A site that mixes exposed hydrocarbon with charged side chains poses an awkward chemical problem. A binder must cover the greasy surface, yet any charge it strips of water needs a polar partner in return. Such a site lies on the helices of the target studied here, a DUF484 domain-containing protein from Oceanospirillales. All structures and binding effects came from a computational model, and none was measured.

Target sequence: MENARRNDQLFGKSRRLVLALVGARNWLDAQAALDDSLRSDFGVDAWAMLHFTERQLEHPLIAIRNTDKQRSVHRLFKGHRAICGQLPEADIAHLLGQEATECRSVAAAQIRGKDNLGVLTVASEDPGYYRSSMDTLFLDYISDVLALRLPQIPVS

Starting minibinder, 85 residues: MSDRDKQKIKELLKQAFRRVVIKLLKIAQDSDPEDVEELMEAVFEDFKKEINEIGEDPDLKEEVEELEEEVELFMEFLLEVGKSR

Predicted structure:
């Protein structure tokens, strides 16, 4: 019952984010859309997107991080597309960086286009907040949208 | 029907919605602009048939109608964005 109500709310909020991502014209717009939606609508305590590339963005973004450490991140998923729950501090740091020091539960999804393009992670200070596969359904959806949009957004 | 059964059907409806959104995005990004509207309309008609089959129970009528409206609005948004690109 509680999961059904929460899942309905997550579904509705993801629709608004998808519209903003479709309208994003550059990486700064994409970060602003994600930040506004995830913090304002979803109420996450922290979020990050890892982008698997050796290129650096012209203007560093707080929450979107380039990385070439794909193997170490990939092993966190153990063959699954998405994960959620309480993770070891080191795993949280791989996904979210230092700004997530207070976070106790996460939900993360791989962004899979032709290749694995990255990982989108959300986190909460509440250890029980992200605890079920329903929490990853909205991230899977957003990650599918990102897999289509990221290649279309100019890097430079 | 039971709450468990209803929840399972709602998940199927959400999965169909997710699939149609991805199909519409692929059309908007990959197809020739002159073909986009026709292709999207075909995908939308297939989506409507699918969700009416999945959610045929009268208890789910409002959810099916809401999903149809949401996909129609999203399709209109994609067509508008495509005009400025």
């Amino acid at each position: 019952m509680e999961n059904a109500r929460r899942n309905d709310q997550l579904f509705g909020k993801s629709r608004r984010l998808v519209l903003a991502l479709v309208g994003a014209r550059n990486w700064l717009d994409a970060q602003a859309a994600l930040d506004d939606s995830l913090r304002s609508d979803f109420g996450v305590d922290a979020w990050a997107m890892l982008h698997f590339t050796e290129r650096q963005l012209e203007h560093p973004l707080i929450a979107i991080r380039n990385t070439d450490k794909q193997r170490s991140v990939h092993r966190l998923f153990k063959g699954h597309r998405a994960i959620c729950g309480q993770l070891p501090e080191a795993d949280i740091a791989h996904l979210l960086g230092q700004e997530a020091t207070e976070c106790r539960s996460v939900a993360a999804a791989q962004i899979r286009g032709k290749d694995n393009l990255g990982v989108l992670t959300v986190a909460s200070e509440d250890p029980g907040y992200y605890r079920s596969s329903m929490d990853t359904l909205f991230l899977d959806y957003i990650s599918d949208v990102l897999a289509l949009r990221l290649p279309q957004i100019p890097v430079s | 029907m039971s709450d468990r059964d209803k929840q399972k059907i709602k998940e199927l409806l959400k999965q169909a919605f997710r699939r149609v959104v991805i199909k519409l995005l692929k059309i908007a990004q990959d197809s020739d602009p002159e073909d986009v509207e026709e292709l999207m309309e075909a995908v939308f008609e297939d989506f409507k048939k699918e969700i009416n089959e999945i959610g045929e129970d009268p208890d789910l009528k409002e959810e099916v109608e809401e999903l149809e409206e949401e996909v129609e609005l999203f399709m209109e948004f994609l067509l508008e964005v495509g005009k400025s690109r």

The starting binder met the target with helices 1 and 3. On helix 1, Lys14 formed a salt bridge with target Asp8, Phe17 lay against target Phe11 and Arg15, and Ile22 and Leu25 covered target Val145 and Leu148. On helix 3, Glu70 paired with target Arg15, while Phe74 and Phe77 rested on target Leu19 and Val22. Each round made substitutions in the best design so far, called the template, and was judged against it.

Round 1 combined F17I and F74L, and computed binding went down. Binder Phe17 had covered target Phe11 and Arg15, and binder Phe74 had spanned target Val18, Leu19 and Val22. Both replacements were still hydrophobic but offered less surface than a ring. The variant could not be placed reliably on the target, so its new contacts were unknown.

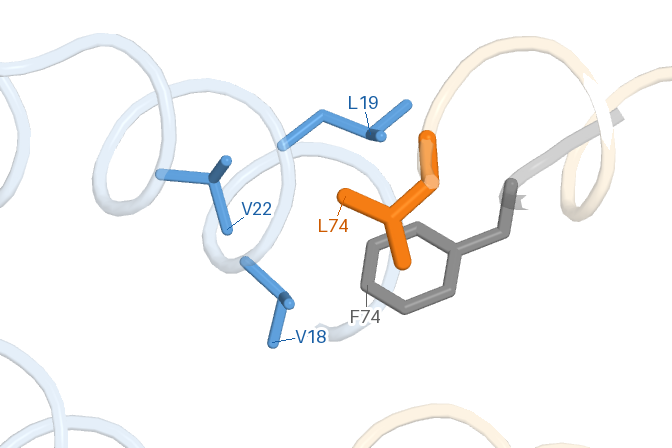
F74L beside target Val18, Leu19 and Val22, with the old side chain in gray, the new one in orange and target residues in blue. Only one of the repeated predictions is pictured each time, with dashes for its possible hydrogen bonds; the text goes by what most predictions agree on, which may be fewer bonds.

In round 2, I22N with E66R was predicted to be deleterious. Binder Ile22 had sat against target Asp144, Val145 and Leu148, whereas Glu66 on helix 3 only grazed target Arg15. No dependable pose emerged, but an amide is costly to bury against hydrocarbon, which made Asn22 a plausible cause.

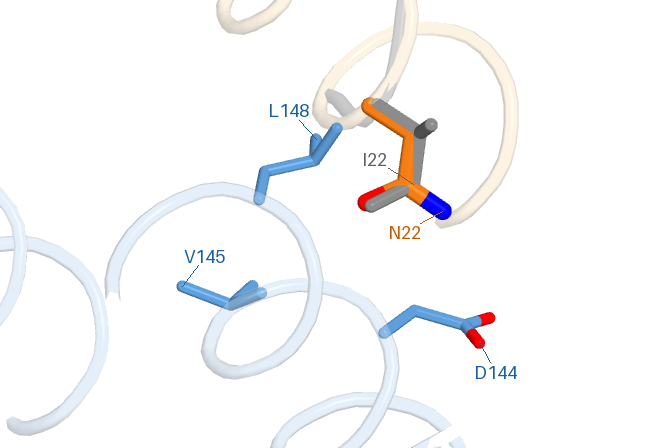
I22N laid onto the template's pose, near target Asp144, Val145 and Leu148.

Round 3 tried E11I and F17I, giving a predicted loss. Isoleucine could not reproduce the hydrogen bond from binder Glu11 to target Asn7, and the ring facing target Phe11 was removed again. With the binding geometry unresolved, the two effects could not be separated.

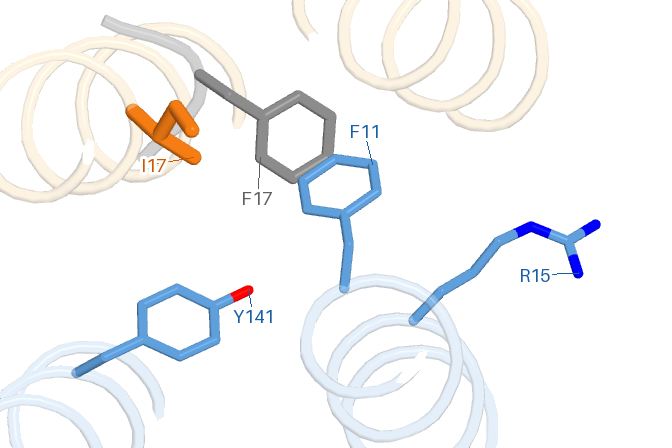
F17I with target Phe11, Arg15 and Tyr141.

K26Y and E70Q, in round 4, were expected to reduce affinity. Binder Lys26 had leaned on target Leu148, and binder Glu70 had formed a salt bridge with target Arg15. Glutamine keeps glutamate's shape without its charge, so losing the ion pair may have mattered, although the variant's placement was too uncertain to tell.

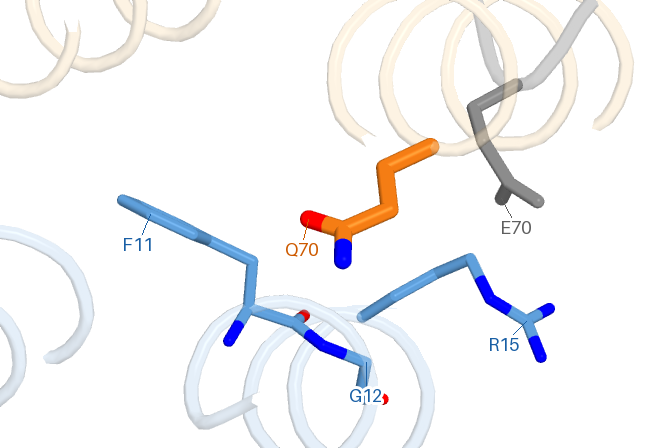
E70Q with target Phe11, Gly12 and Arg15.

Round 5 introduced L25N and L67A, and the modelled interface deteriorated. Binder Leu25 had touched target Val145 and Leu148, while Leu67 on helix 3 had touched target Phe11. One leucine became polar and the other much shorter, probably weakening hydrophobic cover on both helices. No convincing complex was available to check this.

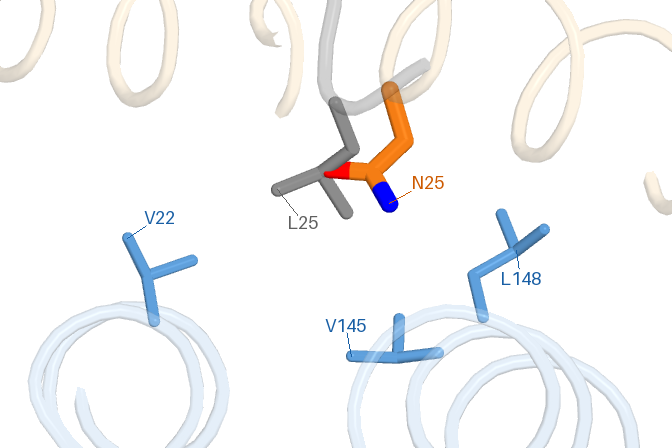
L25N among target Val22, Val145 and Leu148.

Round 6 paired F17I with E70S, and computed binding fell. Binder Phe17 and Glu70 had both contacted target Arg15, and serine has neither the reach nor the charge of glutamate. The pose was again uncertain. Every variant carrying F17I had lost ground, suggesting that the ring was useful, though that substitution was never tested alone.

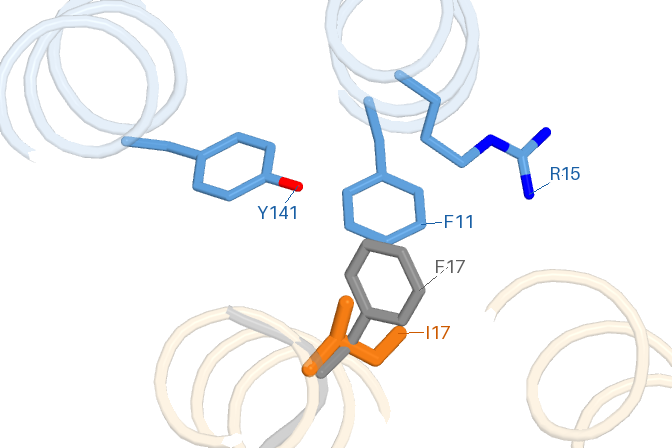
F17I superimposed on the template's pose, with target Phe11, Arg15 and Tyr141.

Round 7 brought Q29S and E63F, with a large predicted gain. Gln29 on binder helix 1 had brushed target Leu148, Arg149 and Gln152, and serine brushed only the last. Position 63 on helix 3 had no persistent target contact before or after, although binder Phe77 newly reached target Gly23. These contacts did not explain so large an effect. The variant, with both substitutions, replaced the starting design as the template.

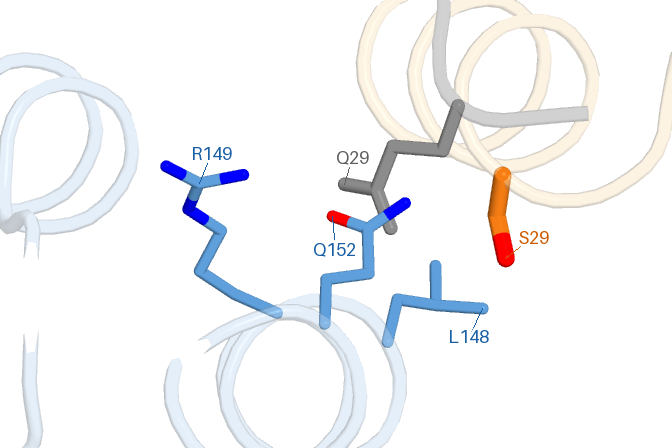
Q29S near target Leu148, Arg149 and Gln152.

With K14N and V21I in round 8, computed binding went down sharply. Binder Lys14 had paired with target Asp8 while lying against target Phe11, and binder Val21 had touched target Tyr141. Asparagine may have been too short to do both of lysine's jobs, or isoleucine may have crowded its neighbours. No reliable pose was found to distinguish these possibilities.

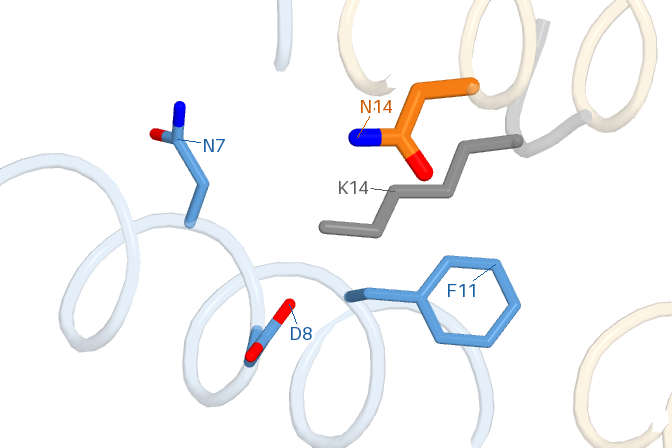
K14N with target Asn7, Asp8 and Phe11.

Round 9, K14T with E70L, was predicted to be deleterious. The salt bridges from these positions to target Asp8 and Arg15 disappeared, and the binder adopted a different pose. Its Thr14 now skimmed target Val22, and its Leu70 lay on target Val145 and Leu148. The charge pairs may therefore have helped to specify where the binder sat, since hydrophobic surfaces can often fit together in several ways.

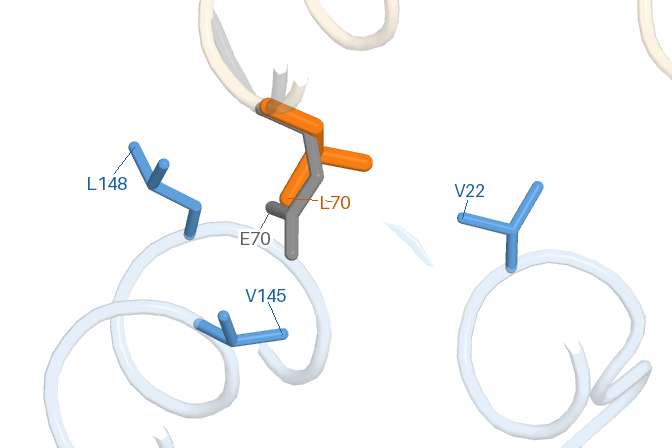
E70L with target Val22, Val145 and Leu148, the old binder laid onto the new pose.

Round 10 tested K14R with E70L and produced a large predicted loss. The pose again differed from the template's, with binder Arg14 on target Val22 and binder Leu70 on target Val145 and Leu148. Keeping a positive charge at position 14 thus did not preserve the arrangement, which cast suspicion on the shared E70L.

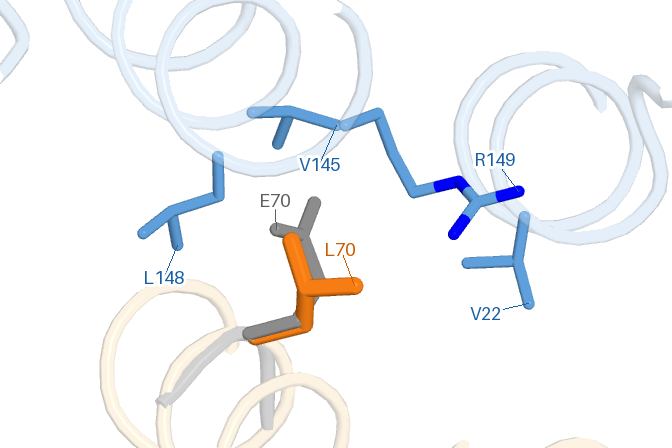
E70L with target Val22, Val145, Leu148 and Arg149, the old binder superimposed on the new pose.

In round 11, L25D and K26E were expected to reduce affinity greatly. Binder Leu25 had covered target Val145 and Leu148, and binder Lys26 had also touched the latter. The variant found no trustworthy placement. Carboxylates hold water tightly, and this nonpolar patch probably offered little to repay its removal.

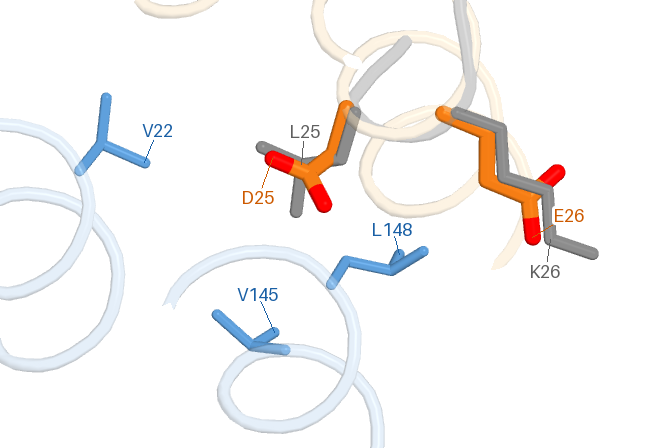
L25D and K26E laid onto the template's pose, beside target Val22, Val145 and Leu148.

Round 12 made K10R and E70D, and the modelled interface improved. Lys10 on binder helix 1 had lacked a stable partner, but arginine formed a salt bridge with target Asp8. Binder Asp70, though shorter than glutamate, kept both the packing and the salt bridge with target Arg15. Hydrogen bonds also appeared from binder Lys14 to target Asn7 and from the backbone of binder Leu25 to target Gln152. The richer polar network plausibly explained the gain, and both substitutions entered the template.

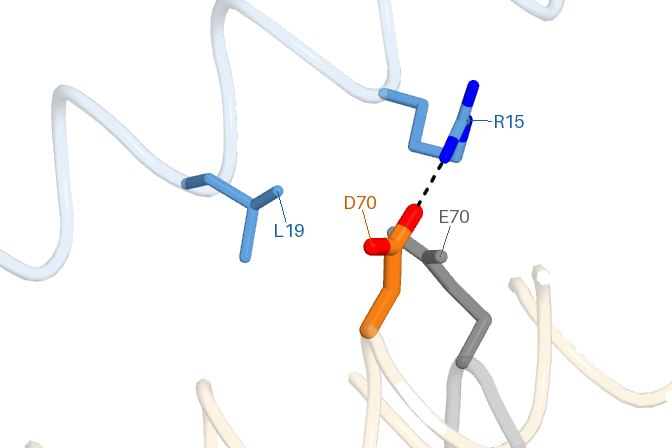
E70D with target Arg15 and Leu19.

E11D and K14D followed in round 13, and computed binding dropped steeply. Binder position 11 made only glancing contact in either form. Binder Asp14 still touched target Phe11 but lost lysine's bonds to target Asn7 and Asp8, and it probably repelled that acid. Packing shifted too, as binder Phe17 and Leu67 both lost their hold on target Phe11.

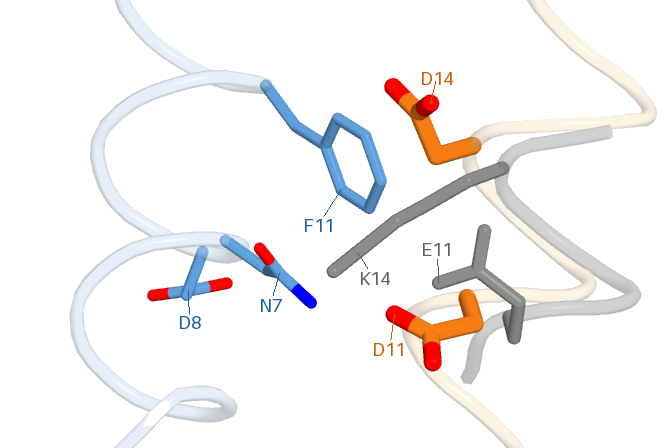
K14D and E11D with target Asn7, Asp8 and Phe11.

Round 14 combined F74I and F77M, a pair predicted to be strongly beneficial. Binder Ile74 kept the contacts with target Leu19 and Val22 but gave up Val18, and binder Met77 touched target Val22 as the phenylalanine had. The contacts alone did not account for the gain. Perhaps a branched side chain and a flexible one fitted this aliphatic surface better than two rigid rings. The similar F74L in round 1 had been confounded by F17I. Both new substitutions were carried forward in the template.

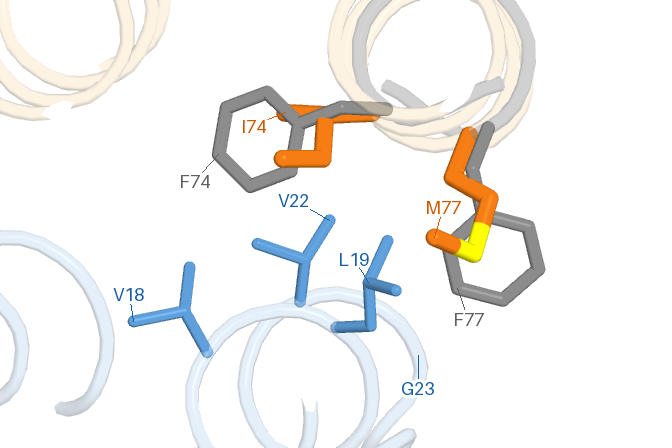
F74I and F77M against target Val18, Leu19, Val22 and Gly23.

D3E and K26E, in round 15, were predicted to be neutral. Binder position 3 made no lasting target contact, Glu26 rested on target Leu148 as lysine had, and binder Ser29 gained a hydrogen bond to target Gln152. The contact at position 26 apparently relied on methylene groups more than on charge. In hindsight, this pointed to L25D as the likelier problem in round 11. The template stayed unchanged.

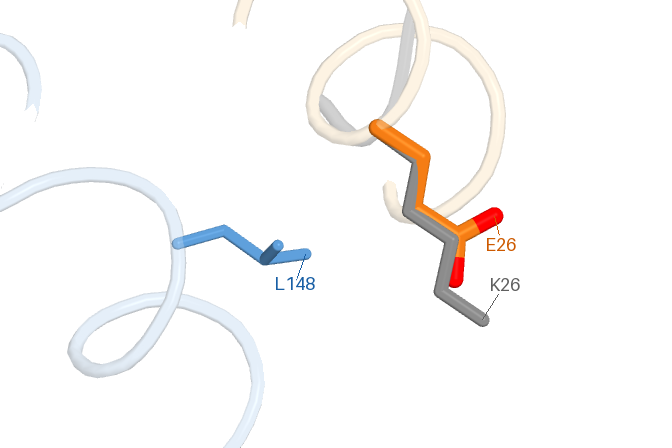
K26E beside target Leu148.

Round 16 introduced K14Y and F17R, and the modelled interface deteriorated badly. Binder Tyr14 still lay against target Asp8 and Phe11 but could not form the salt bridge. Binder Arg17 hydrogen-bonded to the backbone of target Phe11, replacing the ring's packing on that residue and on target Arg15. Binder Phe63, which by now touched target Phe11 in the template, lost that contact as well. New hydrogen bonding seemed a poor trade for an ion pair and aromatic packing.

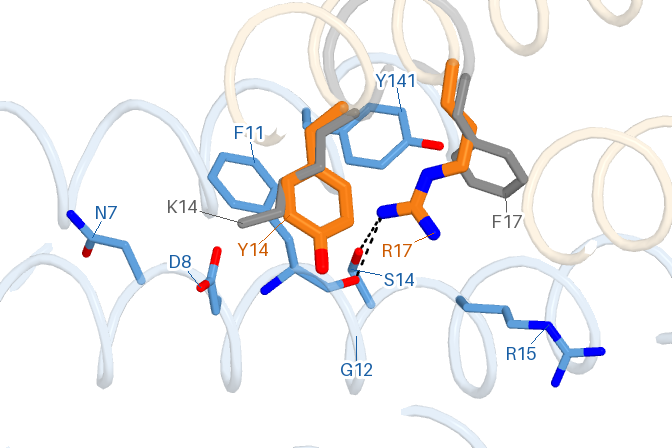
K14Y and F17R among target residues including Asp8, Phe11, Arg15 and Tyr141.

In round 17, K14Q and E66D left computed binding about the same. Binder Gln14 exchanged the salt bridge for hydrogen bonds to target Asn7 and Asp8 and stayed against target Phe11, while binder Gln7 gained a hydrogen bond to target Asp8. Binder Glu66 had formed a salt bridge with target Arg15 in this template, but aspartate scarcely reached it. A long neutral donor could apparently stand in for lysine, although opposing effects might have cancelled. Neither substitution was kept.

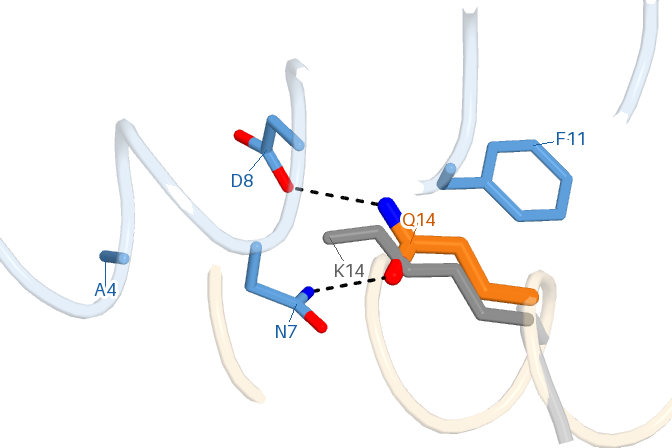
K14Q with target Ala4, Asn7, Asp8 and Phe11.

The best design was the one from round 14, which carried K10R, Q29S, E63F, E70D, F74I and F77M. It had a confidently modelled interface and was predicted to bind far better than the start.

Final sequence: MSDRDKQKIRELLKQAFRRVVIKLLKIASDSDPEDVEELMEAVFEDFKKEINEIGEDPDLKEFVEELEEDVELIMEMLLEVGKSR

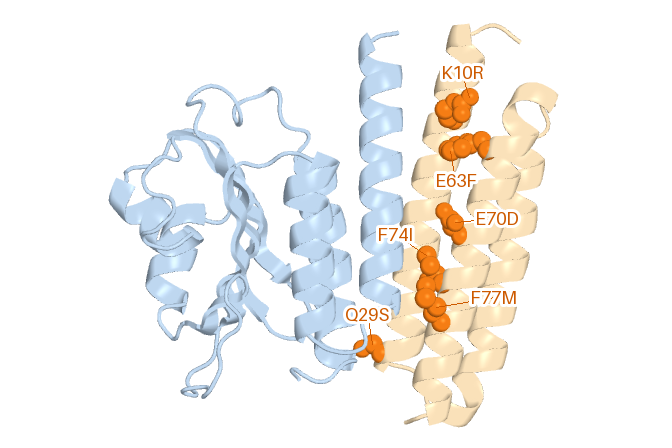
The whole final complex, with the target in pale blue, the binder in pale orange and side chains that differ from the start as orange spheres.

Overall, the predictions favored hydrophobic packing bordered by matched polar groups, though paired substitutions left individual roles as inferences. On the binder, Phe17, supported by Phe63 and Leu67, suited target Phe11. Aliphatic Ile22 and Leu25 suited target Val145 and Leu148, and Ile74 with Met77 served the surface around target Leu19 and Val22 better than two phenylalanines. Target Asp8 was best met by a long hydrogen-bond donor at binder position 14, either lysine or glutamine, and target Arg15 by an acid at binder position 70. Binder Arg10 and Ser29 arrived in favorable pairs but were not among the final model's steady contacts, and positions 3 and 26 tolerated glutamate.

The predictions argued against polar or charged residues at binder positions 22 and 25, against removing the ring at 17, against short or acidic side chains at 14, and against giving up the negative charge at 70.